# Design review: a minibinder against a bacterial DUF1579 domain-containing protein

Target, a DUF1579 domain-containing protein (possibly a single domain of it): MQPILMAGLLVALAAGSGDAQESPAATRPAAGCHGAEYRQFDFWIGDWNTYEIADSSKVVARTRVSAFLDGCVLREDYRQNDGLAGESYSLWDASRGVWHQSWVTNRGTLLLLDGRFRNGRMVLTGSEKSPDGTASLLRGTWWMEGRDVRERAERSADGGKSWTPVFDIVFRPHRP

Starting binder: MKLFKSKKEMEDFVDFYMEHGSLFGLFAQIEKLLKEGLTEEEFDELMKILKEKYPAQSSAAYEYYKKKYFS

Predicted complex (target, then binder):
């Protein structure tokens, strides 16, 4: 078994000489992901009752979003009233210059979405194959409305030329 | 002409996509069935099954397809 640190040892193949001259060529960025892009989704941090926009008198899920890993990642903990449970992890992936979200559930599903924050909206896009092999593009859009957060989900069967709704929800602050 | 032989067949259809896929996959397939002649009665029954067994989040798609195909 070879840990990932052994790959780092391979990179440090310094044949053992000249280390004093090899001061870091660049200062390592500060830990905790402090650039402006890393804060673009912070409006979603909160403890939420989740409602369908069409019937906001009925809570359909409890959603908790928190920053962890030194502020580099938002973790969503989602508990729907029908027993669906899921987690998502959202981060600014500086190496690719996009936001990424991974979503996983207790029904064994995985969604991977990438996108950008623009004009007050986080827009993430990905794809899914249904169990019958049908492929769709997926688009999630999040934005603030006062102290609430909206999320709209859409699908496209034509490569993003047109989009049809799948769900439209609002996150409202949970009151203990 | 009905595309489903029974309410059980409709329930099995909804269960399959919700247990092994997602709401996205379910509505991708429902849209195909609508184009193939799914009746309003069948569509409404599928939505009833979905709402009763998997009660989150289907209202936006229901309203959209109801208006598009049956208004």
């Amino acid at each position: 078994m070879q840990p990932i640190l052994m790959a780092g040892l391979l990179v440090a193949l310094a044949a053992g000489s000249g280390d004093a001259q090899e001061s870091p060529a660049a200062t390592r960025p500060a830990a905790g992901c402090h650039g402006a892009e890393y804060r673009q989704f912070d409006f979603w941090i909160g403890d939420w009752n989740t409602y369908e926009i069409a019937d906001s008198s009925k809570v359909v899920a409890r959603t908790r979003v928190s920053a962890f890993l030194d502020g580099c990642v938002l973790r969503e903990d989602y508990r729907q009233n029908d027993g669906l449970a899921g987690e998502s992890y959202s981060l600014w992936d500086a190496s690719r210059g996009v936001w990424h979200q991974s979503w996983v559930t207790n029904r064994g599903t995985l969604l991977l979405l990438d996108g950008r924050f623009r004009n007050g909206r986080m827009v993430l896009t990905g794809s899914e194959k249904s169990p019958d092999g049908t492929a769709s593009l997926l688009r999630g859009t999040w934005w603030m409305e006062g102290r609430d957060v909206r999320e709209r989900a859409e699908r496209s069967a034509d490569g993003g030329k047109s989009w049809t709704p799948v769900f439209d929800i609002v996150f409202r602050p949970h009151r203990p | 002409m009905k595309l489903f032989k029974s309410k059980k067949e409709m329930e099995d259809f909804v269960d399959f996509y919700m247990e092994h896929g997602s709401l996205f996959g379910l509505f991708a397939q429902i849209e195909k069935l609508l184009k193939e002649g799914l009746t309003e009665e069948e569509f409404d029954e599928l939505m009833k099954i979905l709402k009763e067994k998997y009660p989150a989040q289907s209202s936006a798609a229901y309203e959209y397809y109801k208006k598009k195909y049956f208004s």

The structures and binding outcomes described here were all computed, and none was measured.

Trial 1. A56Y+A61E changed a binder loop alanine that lay against target Q80 and a helix 4 alanine that lay against target V166. The pair underperformed the starting design in silico by a wide margin, leaving that design as the incumbent. The variant could not be placed reliably on the target. Either larger side chain may have lacked room, and glutamate would be a poor partner for a nonpolar valine.

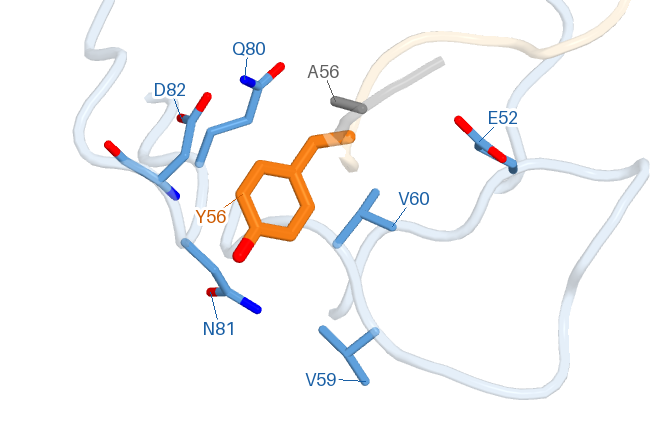
A56Y near target E52, V60, Q80 and D82, with the old side chain in gray, the new one in orange and target residues in blue. The close-ups each come from a single predicted structure, whose polar contacts are dashed; the text follows the consensus of the predictions, so the two can differ.

Trial 2. F24W+P55Y replaced a helix 2 phenylalanine nestled among target L138, A153, V166 and F167, and a loop proline resting on target D82. The result was a large predicted loss, with no dependable bound structure. Both mutations added bulk at existing contacts, so crowding was plausible at either site.

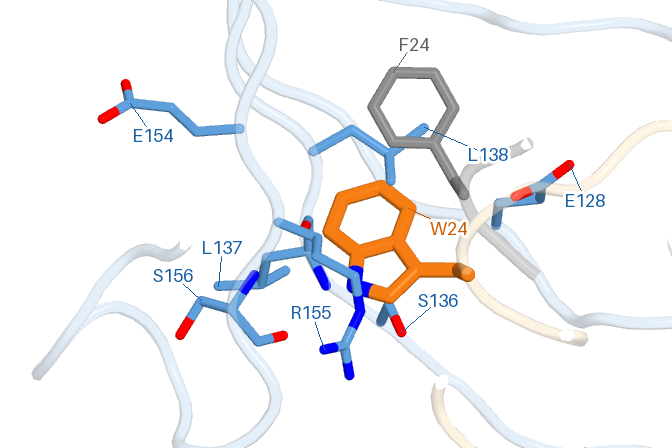
F24W near target E128, L138 and R155, with the variant laid onto the incumbent's pose.

Trial 3. Y54L+Q57R altered a helix 3 tyrosine that grazed target D82 and R107, and a loop glutamine that hydrogen-bonded to target Y78 and Q80 and lay against F167 and I169. The variant was level with the incumbent by the score and was not adopted. Binder L54 remained peripheral. Binder R57 lost the bond to target Q80 but kept the Y78 bond, the nonpolar contacts and a backbone bond to target E52. Arginine's long stem and polar tip probably did much of what glutamine had done.

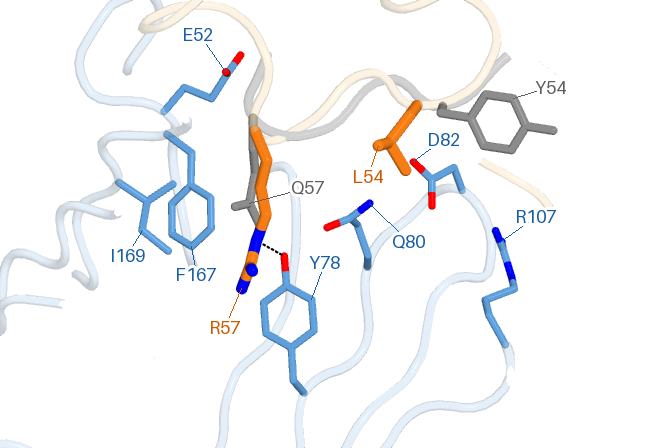
Y54L+Q57R with target E52, Y78, Q80, D82, F167 and I169.

Trial 4. Q57V+A61F changed the same glutamine, along with the alanine facing target V166. Together they were expected to hurt binding severely. Binder V57 only brushed target E52 and V166, giving up the glutamine's hydrogen bonds and packing, while binder F61 scarcely reached target P165. Binder F24 also lost contact with target F167. The added hydrophobic surface apparently found no snug fit.

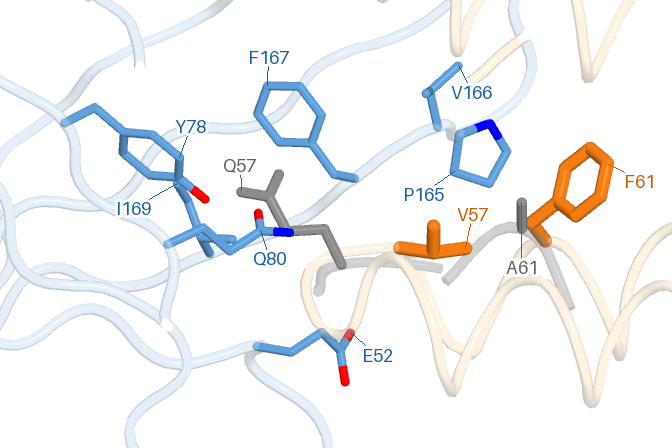
Q57V+A61F with target E52, Y78, Q80, P165, V166 and F167.

Trial 5. Y17F+F24N took the hydroxyl from a helix 1 tyrosine that touched target P131 and hydrogen-bonded to D132, and replaced the ring lying on target L138, A153, V166 and F167. This variant was far inferior by the score. Binder F17 kept only the P131 contact. Binder N24 hydrogen-bonded to target E128 and S136 and touched L138 and R155, but left A153, V166 and F167. The new polar bonds seemed a poor exchange for that packing, though the missing hydroxyl could also have mattered.

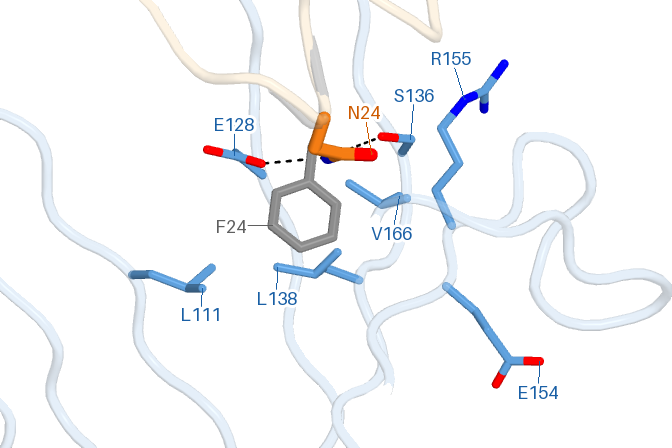
F24N among target L111, E128, S136, L138, R155 and V166.

Trial 6. L23R+A28E put charges at two helix 2 positions, where leucine had covered target V166 and F167 and alanine had touched target R155. A large predicted loss followed. Binder E28 formed a salt bridge with that arginine, but binder R23 retained only V166, and binder A60 also came away from target F167. One possible reading was that an extra ion pair could not repay the disturbance of the hydrophobic patch.

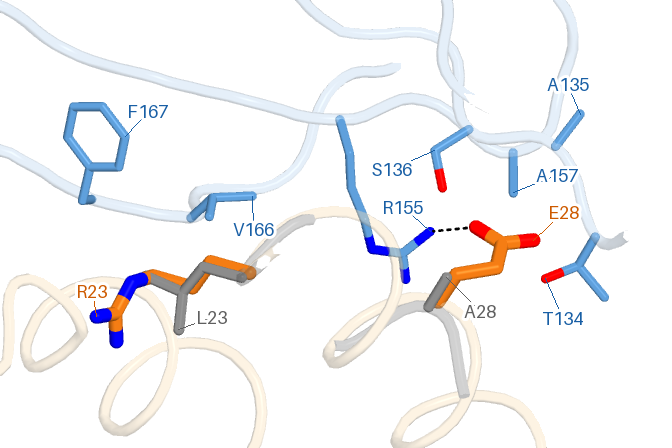
L23R+A28E with target R155, V166 and F167.

Trial 7. E19P replaced a helix 1 glutamate that was only just in contact with target R107. It underperformed the incumbent in silico. The proline was equally marginal, and binder Q29 gained a hydrogen bond to target D132, so the contacts did not explain the result. Proline may have strained the helix or removed a useful attraction to the arginine.

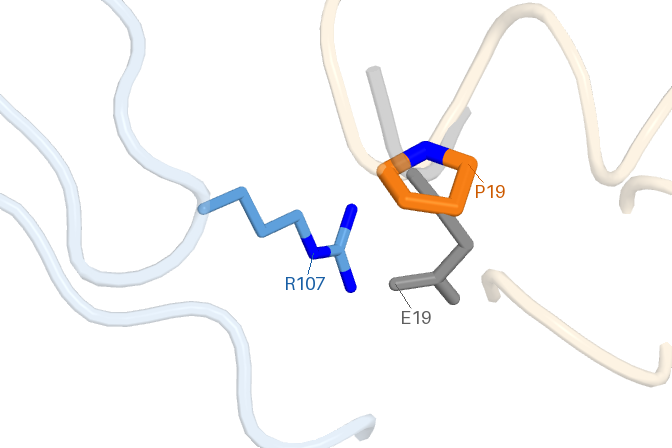
E19P beside target R107.

Trial 8. A60G+A61R changed adjacent helix 4 alanines, the first against target F167 and D168 and the second against V166. The variant was markedly inferior by the score, and its position on the target was uncertain. Glycine removes a packing methyl group and tends to loosen helices, while arginine brought bulk and charge to a nonpolar contact. Either could have been responsible.

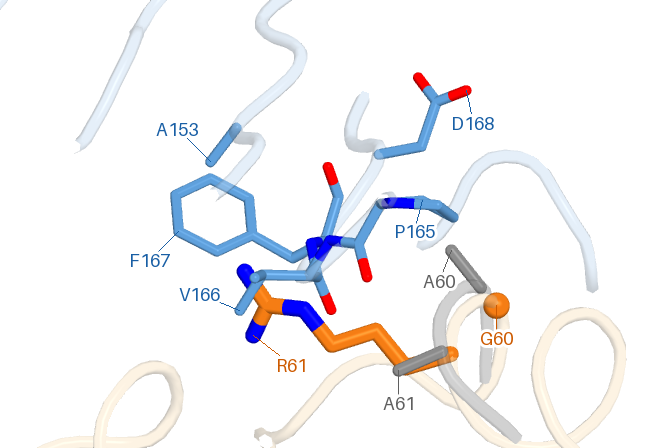
A60G+A61R near target P165, V166, F167 and D168, with the variant overlaid on the incumbent's pose.

Trial 9. P55R changed only the loop proline touching target D82. It was expected to hurt binding badly, and no convincing complex emerged. Although arginine can pair with aspartate, a long side chain may not have fitted this part of the loop.

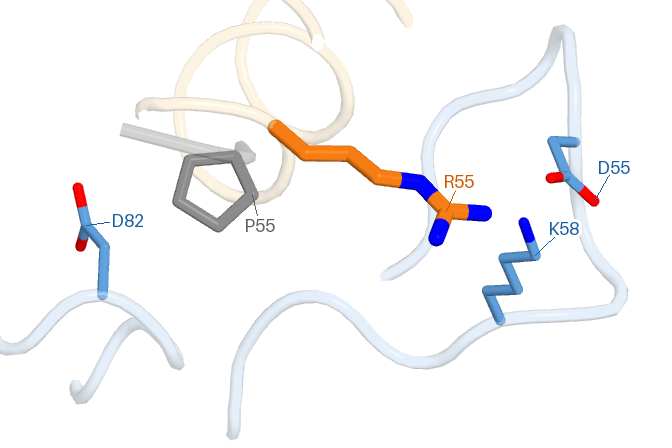
P55R near target D55, K58 and D82, with the variant superimposed on the incumbent's pose.

Trial 10. E19R+A61I reversed the charge at the edge of target R107 and enlarged the alanine on target V166. The combination fell far short of the incumbent in silico and had no trustworthy placement. Repulsion between the arginines was one possible cause, and crowding by the branched isoleucine was another.

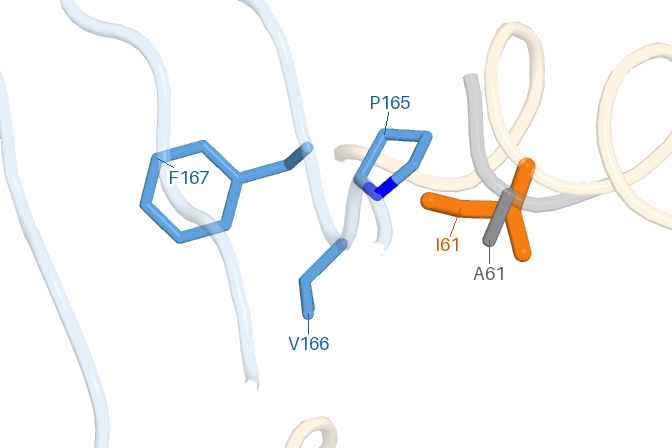
A61I with target P165, V166 and F167.

Trial 11. Q29N+P55W shortened a helix 2 glutamine that skimmed target D132 and put tryptophan in place of the proline on target D82. The predicted loss was large, and the binding geometry was unresolved. Bulk at binder position 55 was the likelier cause given trial 9, although Q29N was never tested alone.

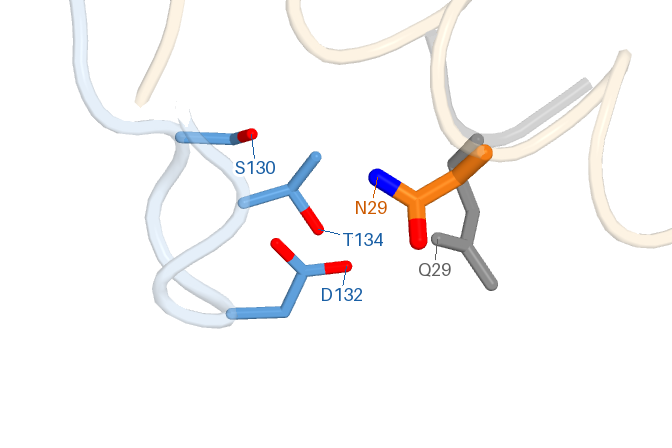
Q29N near target S130, D132 and T134, with the variant laid onto the incumbent's pose.

Trial 12. F24N, this time alone, replaced the ring contacting target L138, A153, V166 and F167. It underperformed heavily in silico. As in trial 5, the asparagine bonded to target E128 and S136 but left most of the nonpolar patch, and a new salt bridge from binder K32 to target D132 did not compensate. This mutation was therefore sufficient for a large predicted loss, probably because the patch needed hydrophobic cover.

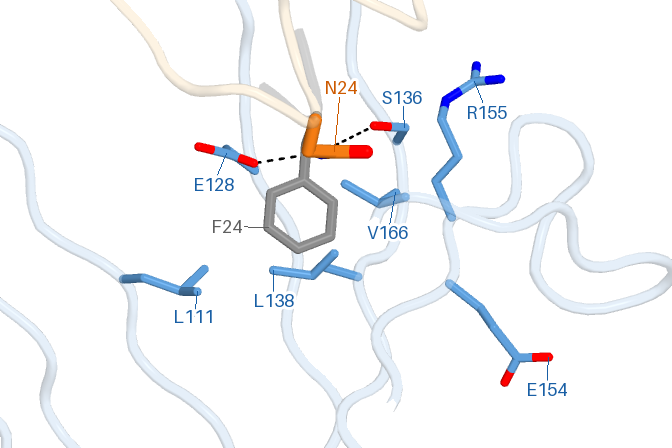
F24N with target L111, E128, S136, L138, R155 and V166.

Trial 13. P55H placed an imidazole ring where proline had met target D82. By the score it was greatly inferior, and no reliable bound arrangement was found. Histidine and arginine had now each produced this result alone, suggesting limited room or a loop shape that neither supported.

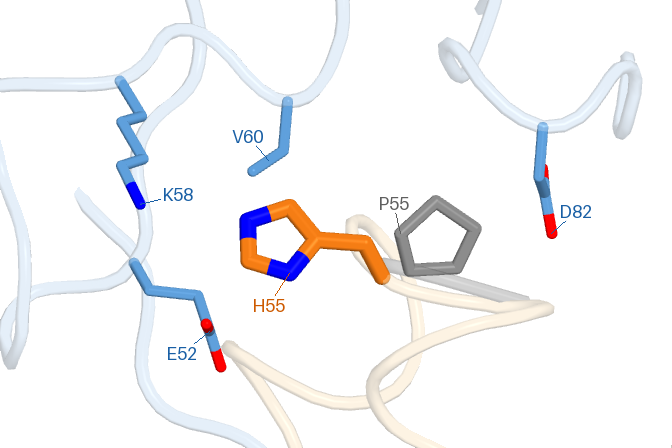
P55H near target E52, K58, V60 and D82, with the variant overlaid on the incumbent's pose.

Trial 14. P55Y+A61E combined substitutions at the proline beside target D82 and the alanine beside target V166. The pair was expected to hurt substantially, and the model could not settle on a complex. Both mutations had appeared in earlier predicted losses with other partners. Crowding at either site remained plausible, but their effects could not be separated.

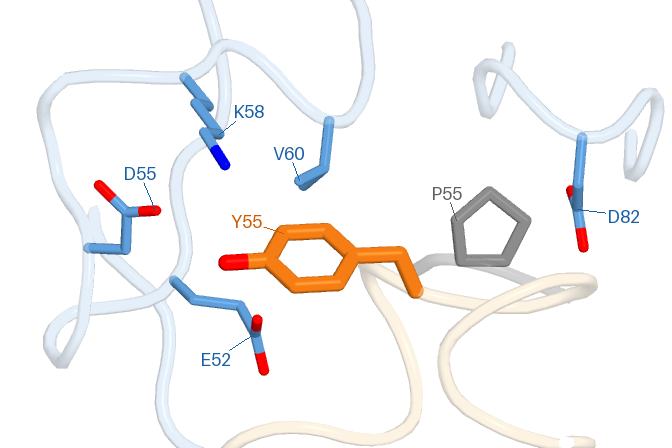
P55Y near target E52, D55, K58 and D82, with the variant superimposed on the incumbent's pose.

Trial 15. S59Y+Y64I changed two helix 4 residues: a serine that hydrogen-bonded to target E52 through both backbone and side chain, and a tyrosine lying on target T164 and P165. This gave another large predicted loss without a credible bound structure. Tyrosine probably could not reproduce serine's short reach to the glutamate, and isoleucine lacked a flat ring to lay against the proline.

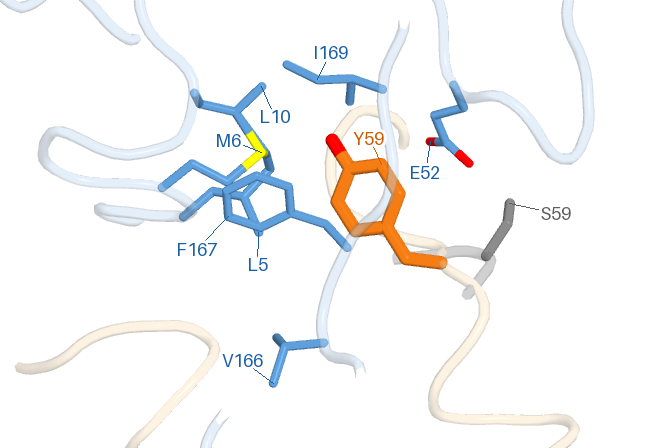
S59Y with target E52, V166, F167 and I169.

Trial 16. L23V+Q57P shortened the leucine on target V166 and F167 and replaced the glutamine bonded to target E52, Y78 and Q80. The variant outperformed the starting design in silico and became the incumbent. Binder V23 kept only V166. Binder P57 gave up those hydrogen bonds but packed against target E52, F167 and I169, and binder A61 gained a backbone-to-backbone bond with target V166. Proline may have stiffened the loop while preserving the packing that valine had lost in trial 4, though neither mutation could be credited alone.

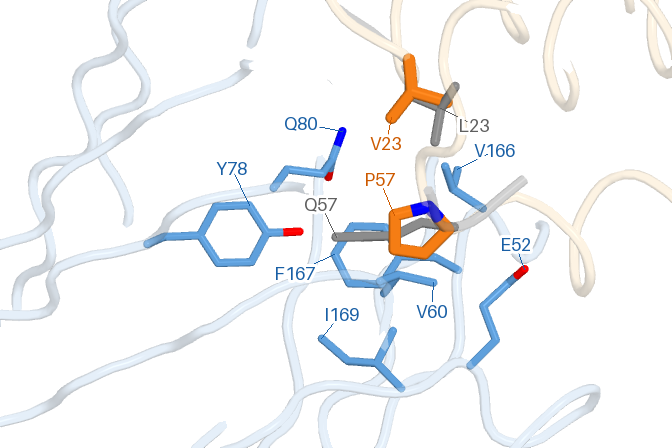
L23V+Q57P with target E52, Y78, Q80, V166, F167 and I169.

Trial 17. P55S, made on the new incumbent, replaced the proline resting on target D82. It brought a predicted gain and was carried forward. Serine kept the D82 contact, and neighboring binder Y54 gained a backbone hydrogen bond to target Q80. A small residue may have let the loop settle where larger ones could not. However, the larger ones had all been tried before L23V+Q57P, so the background may also have mattered.

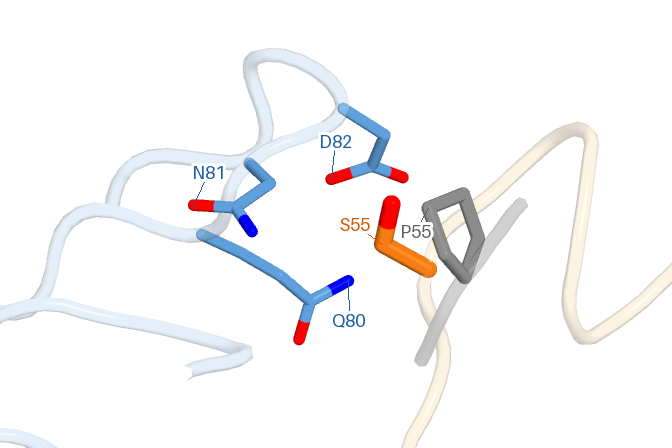
P55S beside target Q80, N81 and D82.

Trial 18. G21I+A60V enlarged a helix 1 glycine that lightly touched target T109, E128 and P131, and a helix 4 alanine that by then packed only on target F167. The pair was superior by the score and was retained. Binder I21 lay against target P131 and made a backbone bond to T109, while binder V60 spanned target P165, F167 and D168. Binder F24 also reached target L111 and binder E19 formed a salt bridge with target R107, although binder Y17 lost its contacts with P131 and D132. Fuller nonpolar packing was a likely reason, with each mutation's share unknown.

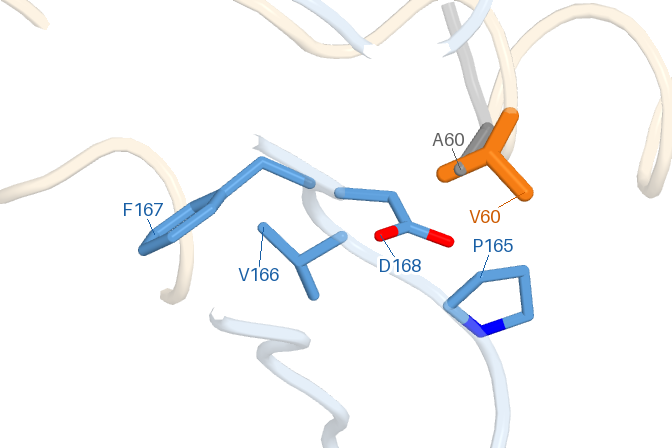
A60V against target P165, V166, F167 and D168.

The best design carried G21I+L23V+P55S+Q57P+A60V. It far outperformed the start in silico, and its interface was predicted with confidence.

Final binder: MKLFKSKKEMEDFVDFYMEHISVFGLFAQIEKLLKEGLTEEEFDELMKILKEKYSAPSSVAYEYYKKKYFS

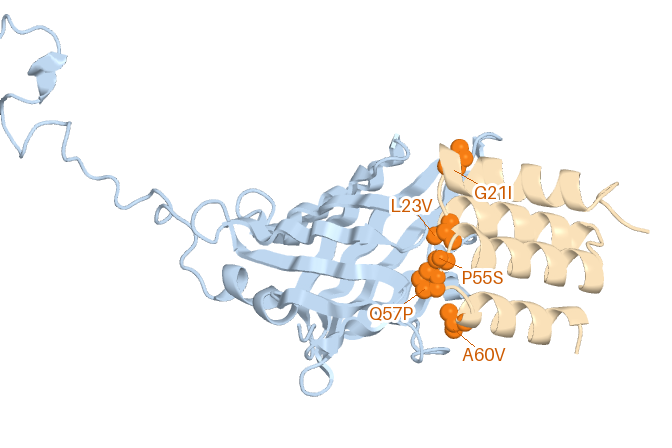
The final complex, with the target in pale blue, the binder in pale orange and side chains that differ from the start as orange spheres.

The predictions favored close hydrophobic cover of the target's strands at L111, L138, A153, V166, F167 and I169. Binder F24 was central, and asparagine was a poor substitute despite its hydrogen bonds. Around it, the preferred design had compact nonpolar residues at binder positions 23, 57 and 60, isoleucine at 21 against target P131, and Y64 over target T164 and P165.

The favored model also had polar anchors: binder S58 and S59 at target E52, S22 at target E128, and Y65 at target T164. Binder E19 and E31 paired with target R107 and R155, and binder K32 with target D132. Only some of these were probed by mutation.

The predictions favored keeping binder positions 55 and 61 small, with serine and alanine respectively, although 61 was only ever changed in pairs. They argued against large side chains there, against proline at 19 and, less certainly, against tryptophan at 24, tyrosine at 59 or charge beside target V166 and F167.